Interviewer: The target is sporulation protein YqfC from Thermoactinomycetaceae: MRKIGDHLKKTASNWLDIPQDVATNVPRVMITGSHRVHVVNHLGVVRFRDTEIRIKTVKETLFITGKGLTIQAIHSEELWVEGEIAEVKFGE

The starting antibody Fv, its heavy (HC) and light (LC) chains each numbered sequentially, is: VH: QVQLVQSGAEVKKPGSSVKVSCKASGGSVIKRPLHWVRQAPGQGLEYLGYILMALEYANYNEKFKGRVTITADKSTSTAYMELSSLRSEDTAVYYCARLDFSSYSNDPDYWGQGTMVTVSS VL: DVVMTQSPLSLPVTLGQPASISCRSSQSVDPSSGLTTLYWFQQRPGQSPRRLIYKISNRDSGVPDRFSGSGSGTDFTLKISRVEAEDVGVYYCMQRHYMNLTFGQGTKLEIK

In silico complex, binder last:
């Protein structure tokens, strides 16, 4: 569990150490320039248009808006959006 | 190994519709865009659109919007391209292809064998 | 609309000699984002097309090194340093602009 630095850890100090399951369920969004969004720990795509893609996560919906949006690959845990990205936000 | 196998040749009358199938095996074809391209006899290649089968999401070349419908059956890993209101100009070989256009990879392309559609009276 | 113009449209070549195919786009290619780029395809007689060159200058796996792609802006070139009999076929450039794909008219390569 504990990889970074100190060894506490491996104990019941769970509010300081996010359990691996919780950490892996938190969405991670990596943006490259204004043309690529890599999403990890998604719960699926709920809307897909060339101007807007909505991605469900544990708590919130991830909105990606722009022009010419496509999903180049989708796997159970990861997906890649490419296009002219205007906005990336979390919301309801 | 990815393999794309298309349905057989068809002869159609003007005004009818045609539905070409493309069955994918091997690899993760349903998780990446699958493209449709056609080629009239003696002519060049022309792009029709794509489908991401995992999401049943299709996008079309604007020239063909309203006449082309691309669909999928995920359970059989099969895509379908339907062209309506056929005219003699639609006589062509129709191809499906897995083409990797992503910025993060350069996977090999895979093409179906082509389906000849002839539109004649 | 993007227009892709190939030259020549017919290319008779003696075996073992070089061949060069030009492709001009009406819209400039800026590869910095990866959203606009250029590809080359080969179609041998009676076969489906196959990609030869991706992203202007990169050979696909299994493509002989006698094939090379180059160019920038609106002008691109496919070269075959030494034509072999199996190179007979039609060659297409294709510009990708987002998911809008536009093919050139094709260049038919034949052995003299």
């Amino acid at each position: 569990m504990r990889k970074i630095g100190d060894h506490l850890k491996k104990t019941a100090s769970n509010w300081l150490d996010i359990p691996q399951d919780v950490a892996t369920n938190v969405p991670r969004v990596m943006i490259t320039g204004s043309h690529r969004v890599h999403v990890v720990n998604h719960l699926g795509v709920v809307r897909f248009r060339d101007t807007e893609i909505r991605i469900k996560t544990v708590k919130e919906t991830l909105f990606i808006t722009g022009k010419g949006l496509t999903i180049q690959a989708i796997h159970s845990e990861e997906l890649w959006v490419e296009g002219e990205i205007a906005e990336v936000k979390f919301g309801e | 190994q990815v393999q794309l196998v298309q349905s057989g040749a068809e002869v159609k009358k003007p005004g009818s519709s045609v539905k070409v199938s493309c069955k994918a095996s091997g690899g993760s074809v349903i998780k990446r865009p699958l493209h449709w391209v056609r080629q009239a006899p003696g002519q060049g290649l022309e792009y029709l659109g794509y489908i991401l089968m995992a999401l049943e999401y299709a996008n079309y070349n604007e020239k063909f919007k309203g006449r082309v419908t691309i669909t999928a059956d995920k359970s059989t890993s099969t895509a379908y391209m339907e062209l309506s209101s056929l005219r003699s100009e639609d006589t062509a070989v129709y191809y499906c292809a897995r083409l990797d256009f992503s910025s993060y990879s350069n996977d090999p392309d895979y093409w179906g064998q082509g389906t000849m559609v002839t539109v004649s009276s | 609309d993007v227009v892709m113009t190939q030259s020549p449209l017919s290319l008779p070549v003696t075996l073992g000699q070089p061949a060069s195919i030009s492709c001009r786009s009406s819209q400039s290619v800026d590869p910095s984002s990866g959203l606009t780029t250029l590809y080359w395809f080969q179609q041998r007689p009676g076969q489906s097309p196959r990609r030869l060159i991706y992203k202007i200058s990169n050979r696909d796996s299994g493509v002989p090194d006698r094939f090379s792609g180059s160019g920038s802006g609106t002008d691109f070139t496919l070269k075959i340093s030494r034509v072999e009999a199996e190179d007979v076929g039609v060659y297409y450039c294709m510009q990708r602009h987002y998911m809008n794909l536009t093919f050139g008219q094709g260049t038919k390569l034949e052995i003299k």

Designer: All structures and binding effects here are computed, not measured.

Interviewer: HC K31 rests against target I74 and H75, with a backbone hydrogen bond to I74. How does HC K31N stack up against the start?

Designer: Far behind in predicted binding. The variant cannot be placed reliably on the target, so contacts don't explain the drop.

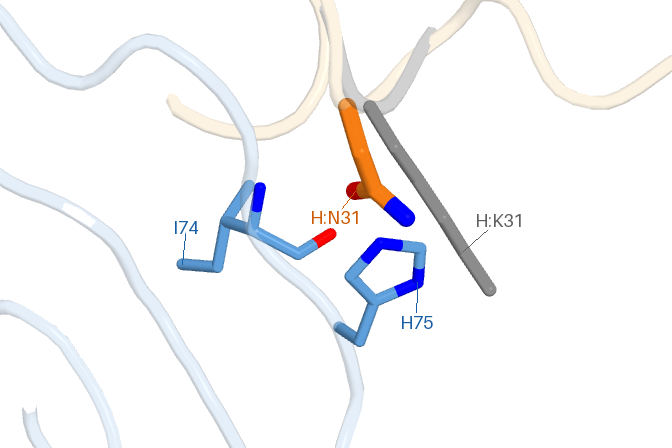
HC K31N overlaid on the starting pose beside target I74 and H75, with the old side chain gray, the new orange and target residues blue. The close-ups each come from a single predicted structure, whose polar contacts are dashed; the text follows the consensus of the predictions, so the two can differ.

Interviewer: LC Y98 contacts target G68, G83 and E84, hydrogen bonding to E84. What is the expected affinity change for LC Y98G?

Designer: A decrease, with the binding geometry uncertain. Glycine presumably leaves bare the patch that the ring covers.

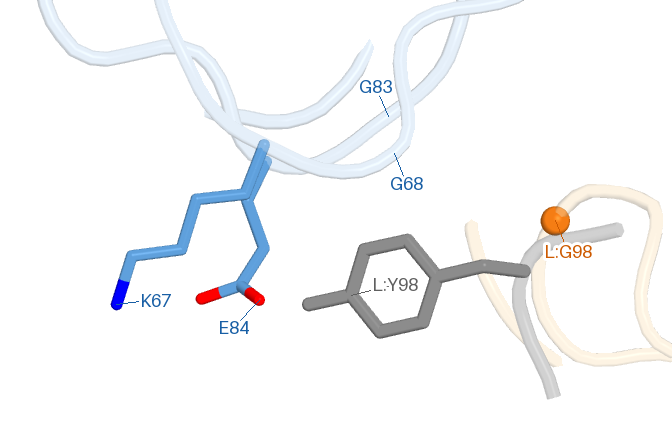
LC Y98G near target G68, G83 and E84.

Interviewer: HC Y50 grazes target T70, HC L55 contacts target V45, F48 and I74, HC S103 hydrogen bonds to target E82, and HC Y104 meets target W80. Does combining HC Y50W, L55Y, S103T and Y104G damage binding?

Designer: It does; predicted binding suffers badly. No dependable pose emerges, and no single edit can take the blame.

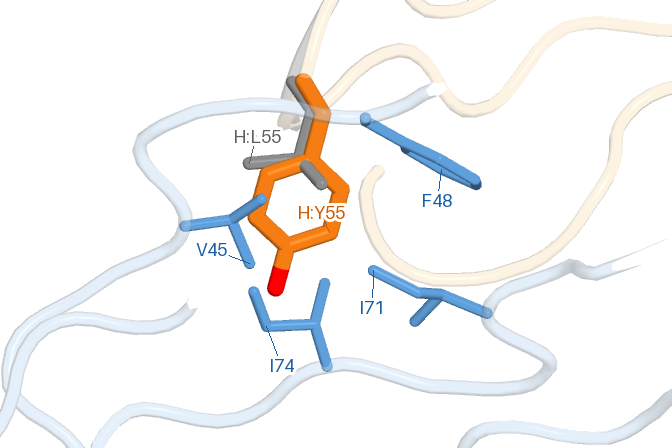
HC L55Y overlaid on the starting pose beside target V45, F48 and I74.

Interviewer: How does HC Y104F alone, editing that tyrosine against target W80, compare with the start?

Designer: Far ahead in the prediction, and it becomes the incumbent. Phenylalanine keeps target W80 and adds Q72, A73 and E82, while HC R32 gains a hydrogen bond to the target Q72 backbone. Shedding the hydroxyl probably lets the ring settle in without burying a polar group.

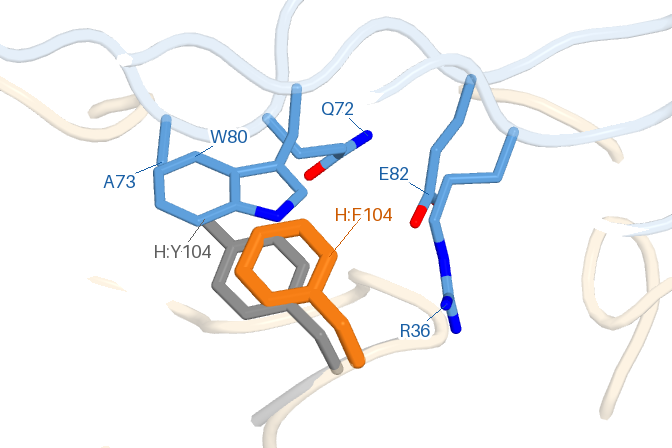
HC Y104F among target Q72, A73, W80 and E82.

Interviewer: With HC F104 in place, HC K31 still touches target I74 and H75. What affinity change is expected from HC K31N now?

Designer: A large decrease again, with no trustworthy structure to explain it.

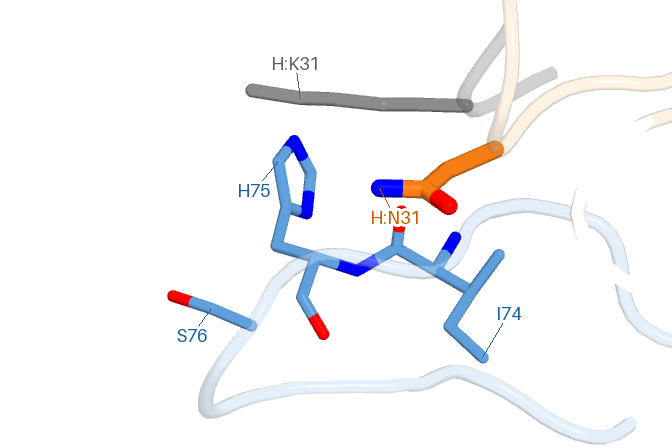
HC K31N overlaid on the incumbent's pose beside target I74, H75 and S76.

Interviewer: HC L55 sits against target V45, F48 and I74. Assess whether HC L55D damages binding.

Designer: It does, severely, in the model, and the pose is unresolved. That patch is hydrophobic, so a carboxylate would likely lose its water without finding a partner.

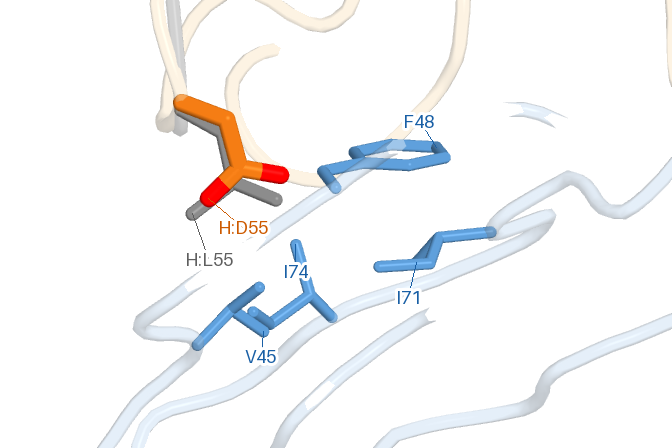
HC L55D overlaid on the incumbent's pose beside target V45, F48 and I74.

Interviewer: Also in CDR-H2, HC L52 contacts target I71 and I74. How does HC L52F stack up against the incumbent?

Designer: Behind it on predicted binding. The ring adds target A73, and HC L55 reaches target I71, but HC K31 loses target H75 and HC R32 loses its bond to target Q72. The extra bulk may displace neighboring CDR-H1.

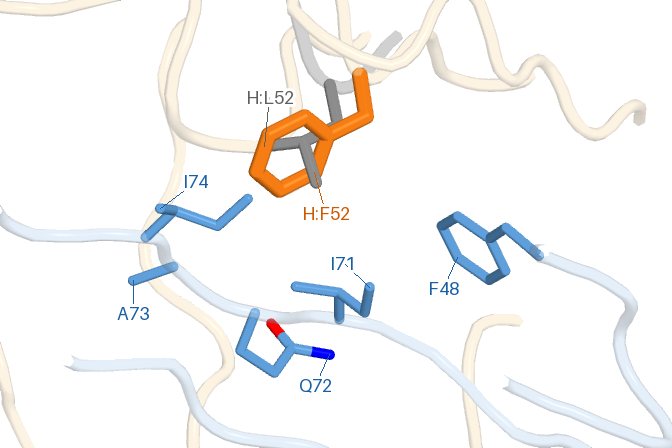
HC L52F near target I71, A73 and I74.

Interviewer: In the incumbent, HC S103 hydrogen bonds to target R36 and E82 through both backbone and side chain. What is the expected affinity change for HC S103R?

Designer: A steep decrease, without a convincing pose. Arginine is probably too long for this polar spot, and target R36 may repel it.

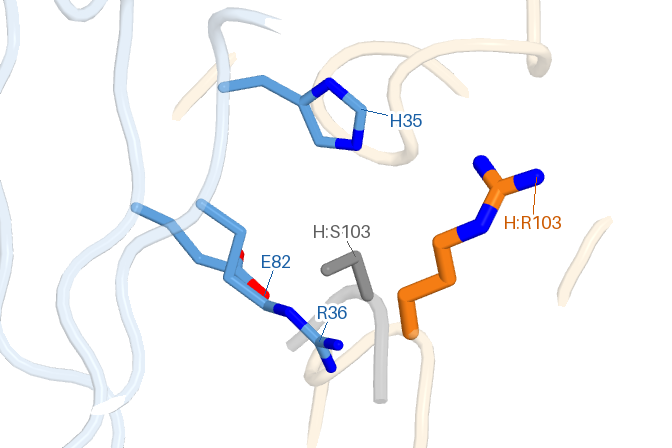
HC S103R near target H35, R36 and E82.

Interviewer: LC R96 only brushes target Q72 and E82. Does LC R96K damage binding?

Designer: It doesn't; predicted binding is stable, and the incumbent stays. Lysine makes no lasting target contact, suggesting that arginine contributes little in this design.

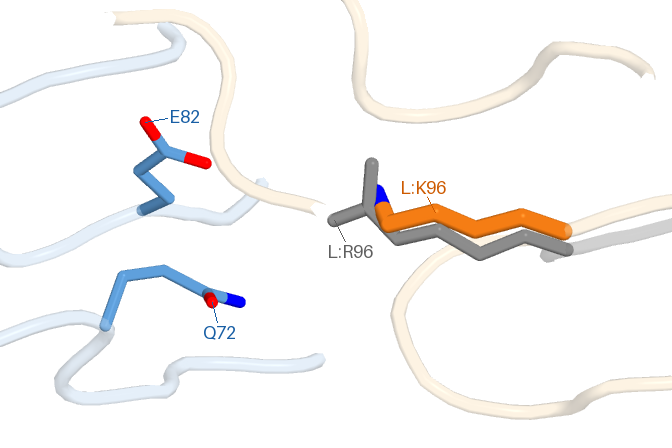
LC R96K near target Q72 and E82.

Interviewer: HC F101 also skims target Q72 and E82. Where does HC F101A stand against the incumbent?

Designer: Far behind, as modelled, with no settled pose. Such faint contacts don't explain that; perhaps a bulky side chain supports the shape of CDR-H3.

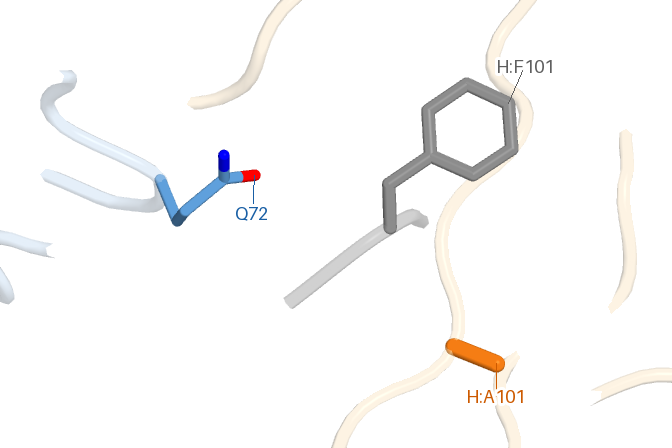
HC F101A overlaid on the incumbent's pose beside target Q72.

Interviewer: Back at HC S103, bonded to target R36 and E82, what affinity change is expected from HC S103E?

Designer: A large decrease, and the placement is again unreliable. Since both charges fare poorly, the likelier requirement is a small, neutral side chain that can bond to both partners.

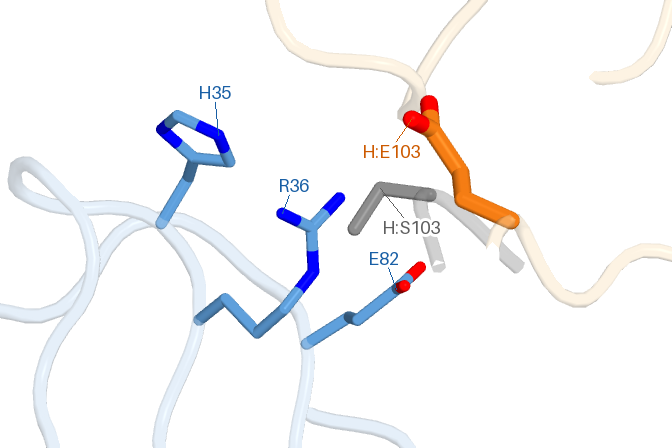
HC S103E near target H35, R36 and E82.

Interviewer: LC L35, in CDR-L1, lies against target H35, E82 and G83. Assess whether LC L35N damages binding.

Designer: It doesn't; predicted binding improves, and the edit carries forward. Asparagine keeps the target G83 contact and hydrogen bonds to its backbone, while HC Y50 gains a hydrogen bond to target T70. An amide seems to suit this polar surface better than leucine.

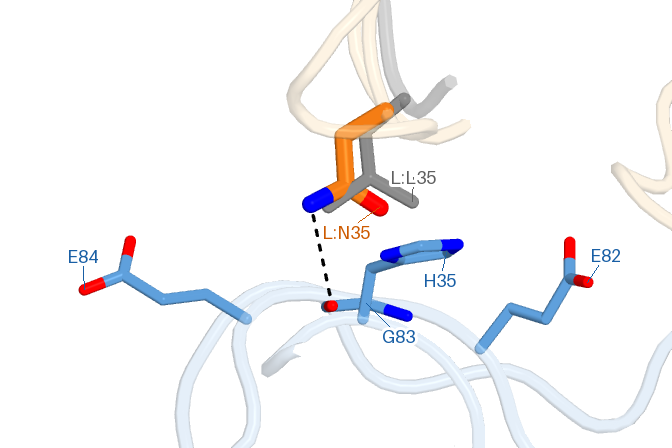
LC L35N near target H35, E82 and G83.

Interviewer: HC K31 contacts target I74 and H75, HC F101 grazes target Q72 and E82, HC S105 has no consistent contact, and LC M99 rests on target T70. How does a variant combining HC K31N, F101I and S105F with LC M99S stack up?

Designer: Ahead on predicted binding, so all four edits join the incumbent. HC N31 keeps lysine's contacts and adds a side-chain hydrogen bond to the target I74 backbone. HC F105 lies against target A73 and W80, while HC I101 and LC S99 merely brush target Q72 and T70, respectively. Elsewhere, HC F104 trades target A73 for R36 and V81, LC R96 forms a salt bridge with target E82, and HC Y50 loses its bond to target T70.

The new aromatic packing may help, but no edit can be credited individually. HC K31N alone is predicted to be very harmful, so its effect apparently depends on the accompanying edits.

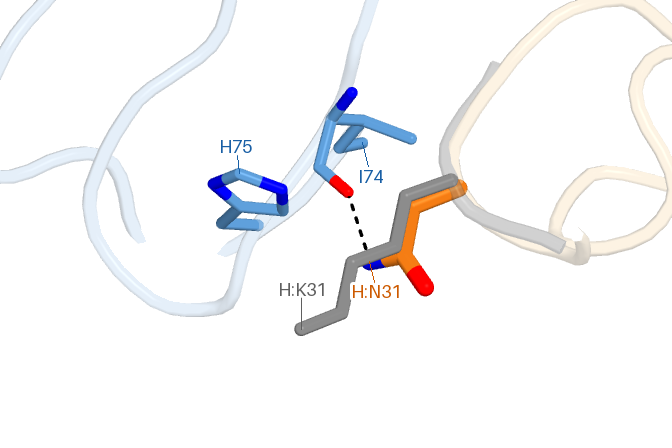
HC K31N near target I74 and H75.

Interviewer: LC Y98 now covers target G68, G83 and E84 without a hydrogen bond. What is the expected affinity change for LC Y98F?

Designer: None to speak of, so tyrosine stays. Phenylalanine covers the same residues. Taken with the glycine variant, this suggests that the ring matters more than the hydroxyl.

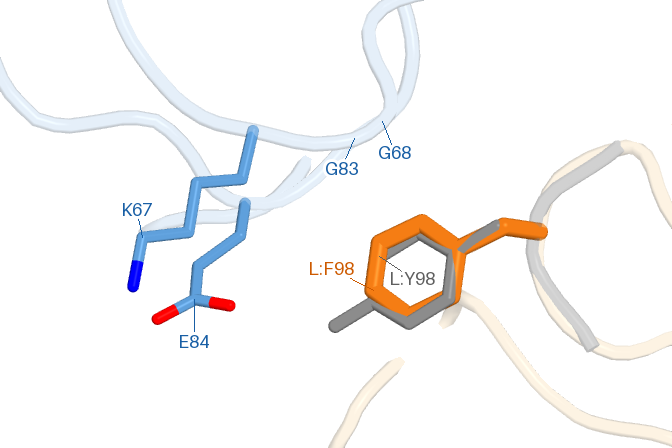
LC Y98F near target G68, G83 and E84.

Interviewer: HC F104 contacts target R36, W80, V81 and E82. Does HC F104L damage binding?

Designer: It doesn't; computed binding holds steady, and phenylalanine stays. Leucine keeps only target R36 and W80, and HC N31 loses its side-chain bond to target I74. In this background, a sizable nonpolar group seems sufficient.

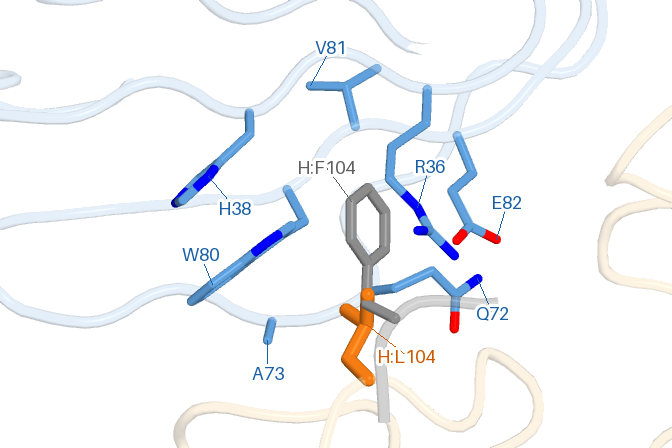
HC F104L among target R36, W80, V81 and E82.

Interviewer: HC N31 touches target I74 and H75, bonding to the I74 backbone through both backbone and side chain. How does HC N31G compare with the incumbent?

Designer: Roughly level in the prediction, so asparagine stays. Glycine retains just the backbone bond, and HC R32 picks up a hydrogen bond to the target Q72 backbone. The side chain looks dispensable here, which leaves the earlier asparagine losses unexplained.

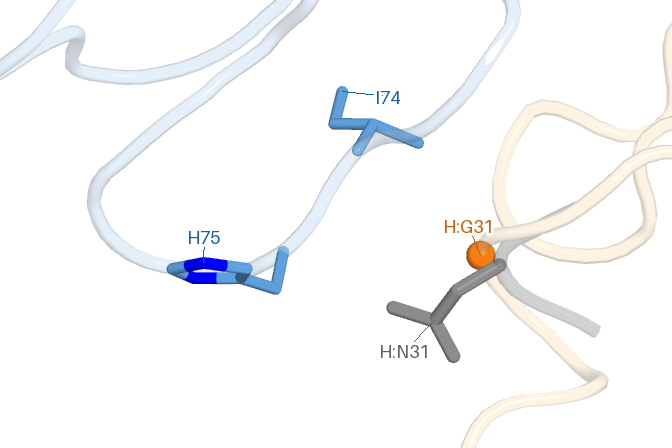
HC N31G near target I74 and H75.

Interviewer: Which design ranks highest overall?

Designer: The one carrying HC K31N, F101I, Y104F and S105F with LC L35N and M99S. It is predicted to bind far better than the start, with a confidently modelled interface. Its sequence is: VH: QVQLVQSGAEVKKPGSSVKVSCKASGGSVINRPLHWVRQAPGQGLEYLGYILMALEYANYNEKFKGRVTITADKSTSTAYMELSSLRSEDTAVYYCARLDISSFFNDPDYWGQGTMVTVSS VL: DVVMTQSPLSLPVTLGQPASISCRSSQSVDPSSGNTTLYWFQQRPGQSPRRLIYKISNRDSGVPDRFSGSGSGTDFTLKISRVEAEDVGVYYCMQRHYSNLTFGQGTKLEIK

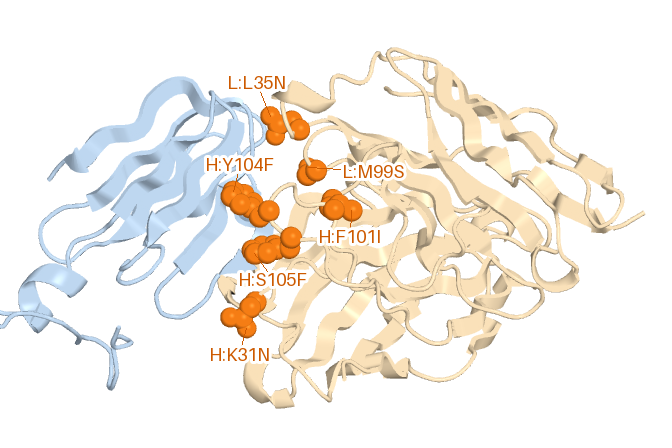
The whole final complex, target pale blue and binder pale orange, with side chains that differ from the start as orange spheres.

Interviewer: What does this target want from a binder?

Designer: The predictions favor nonpolar cover in two places. HC L52 and L55, helped by HC Y57, cover target V45, F48, I71 and I74. Around target W80, they favor phenylalanine or leucine at HC 104, with HC F105 alongside, though its support comes only from a combined variant.

Among polar contacts, they favor a small serine at HC 103 bonding to target R36 and E82, asparagine at LC 35 for the target G83 backbone, and backbone pairing between HC 31 and target I74. LC 98 does best with an aromatic ring, and HC 101 seems to need hydrophobic bulk.

They disfavor long charged residues at HC 103, aspartate at HC 55, phenylalanine at HC 52, tyrosine at HC 104, alanine at HC 101, glycine at LC 98, and HC K31N on its own.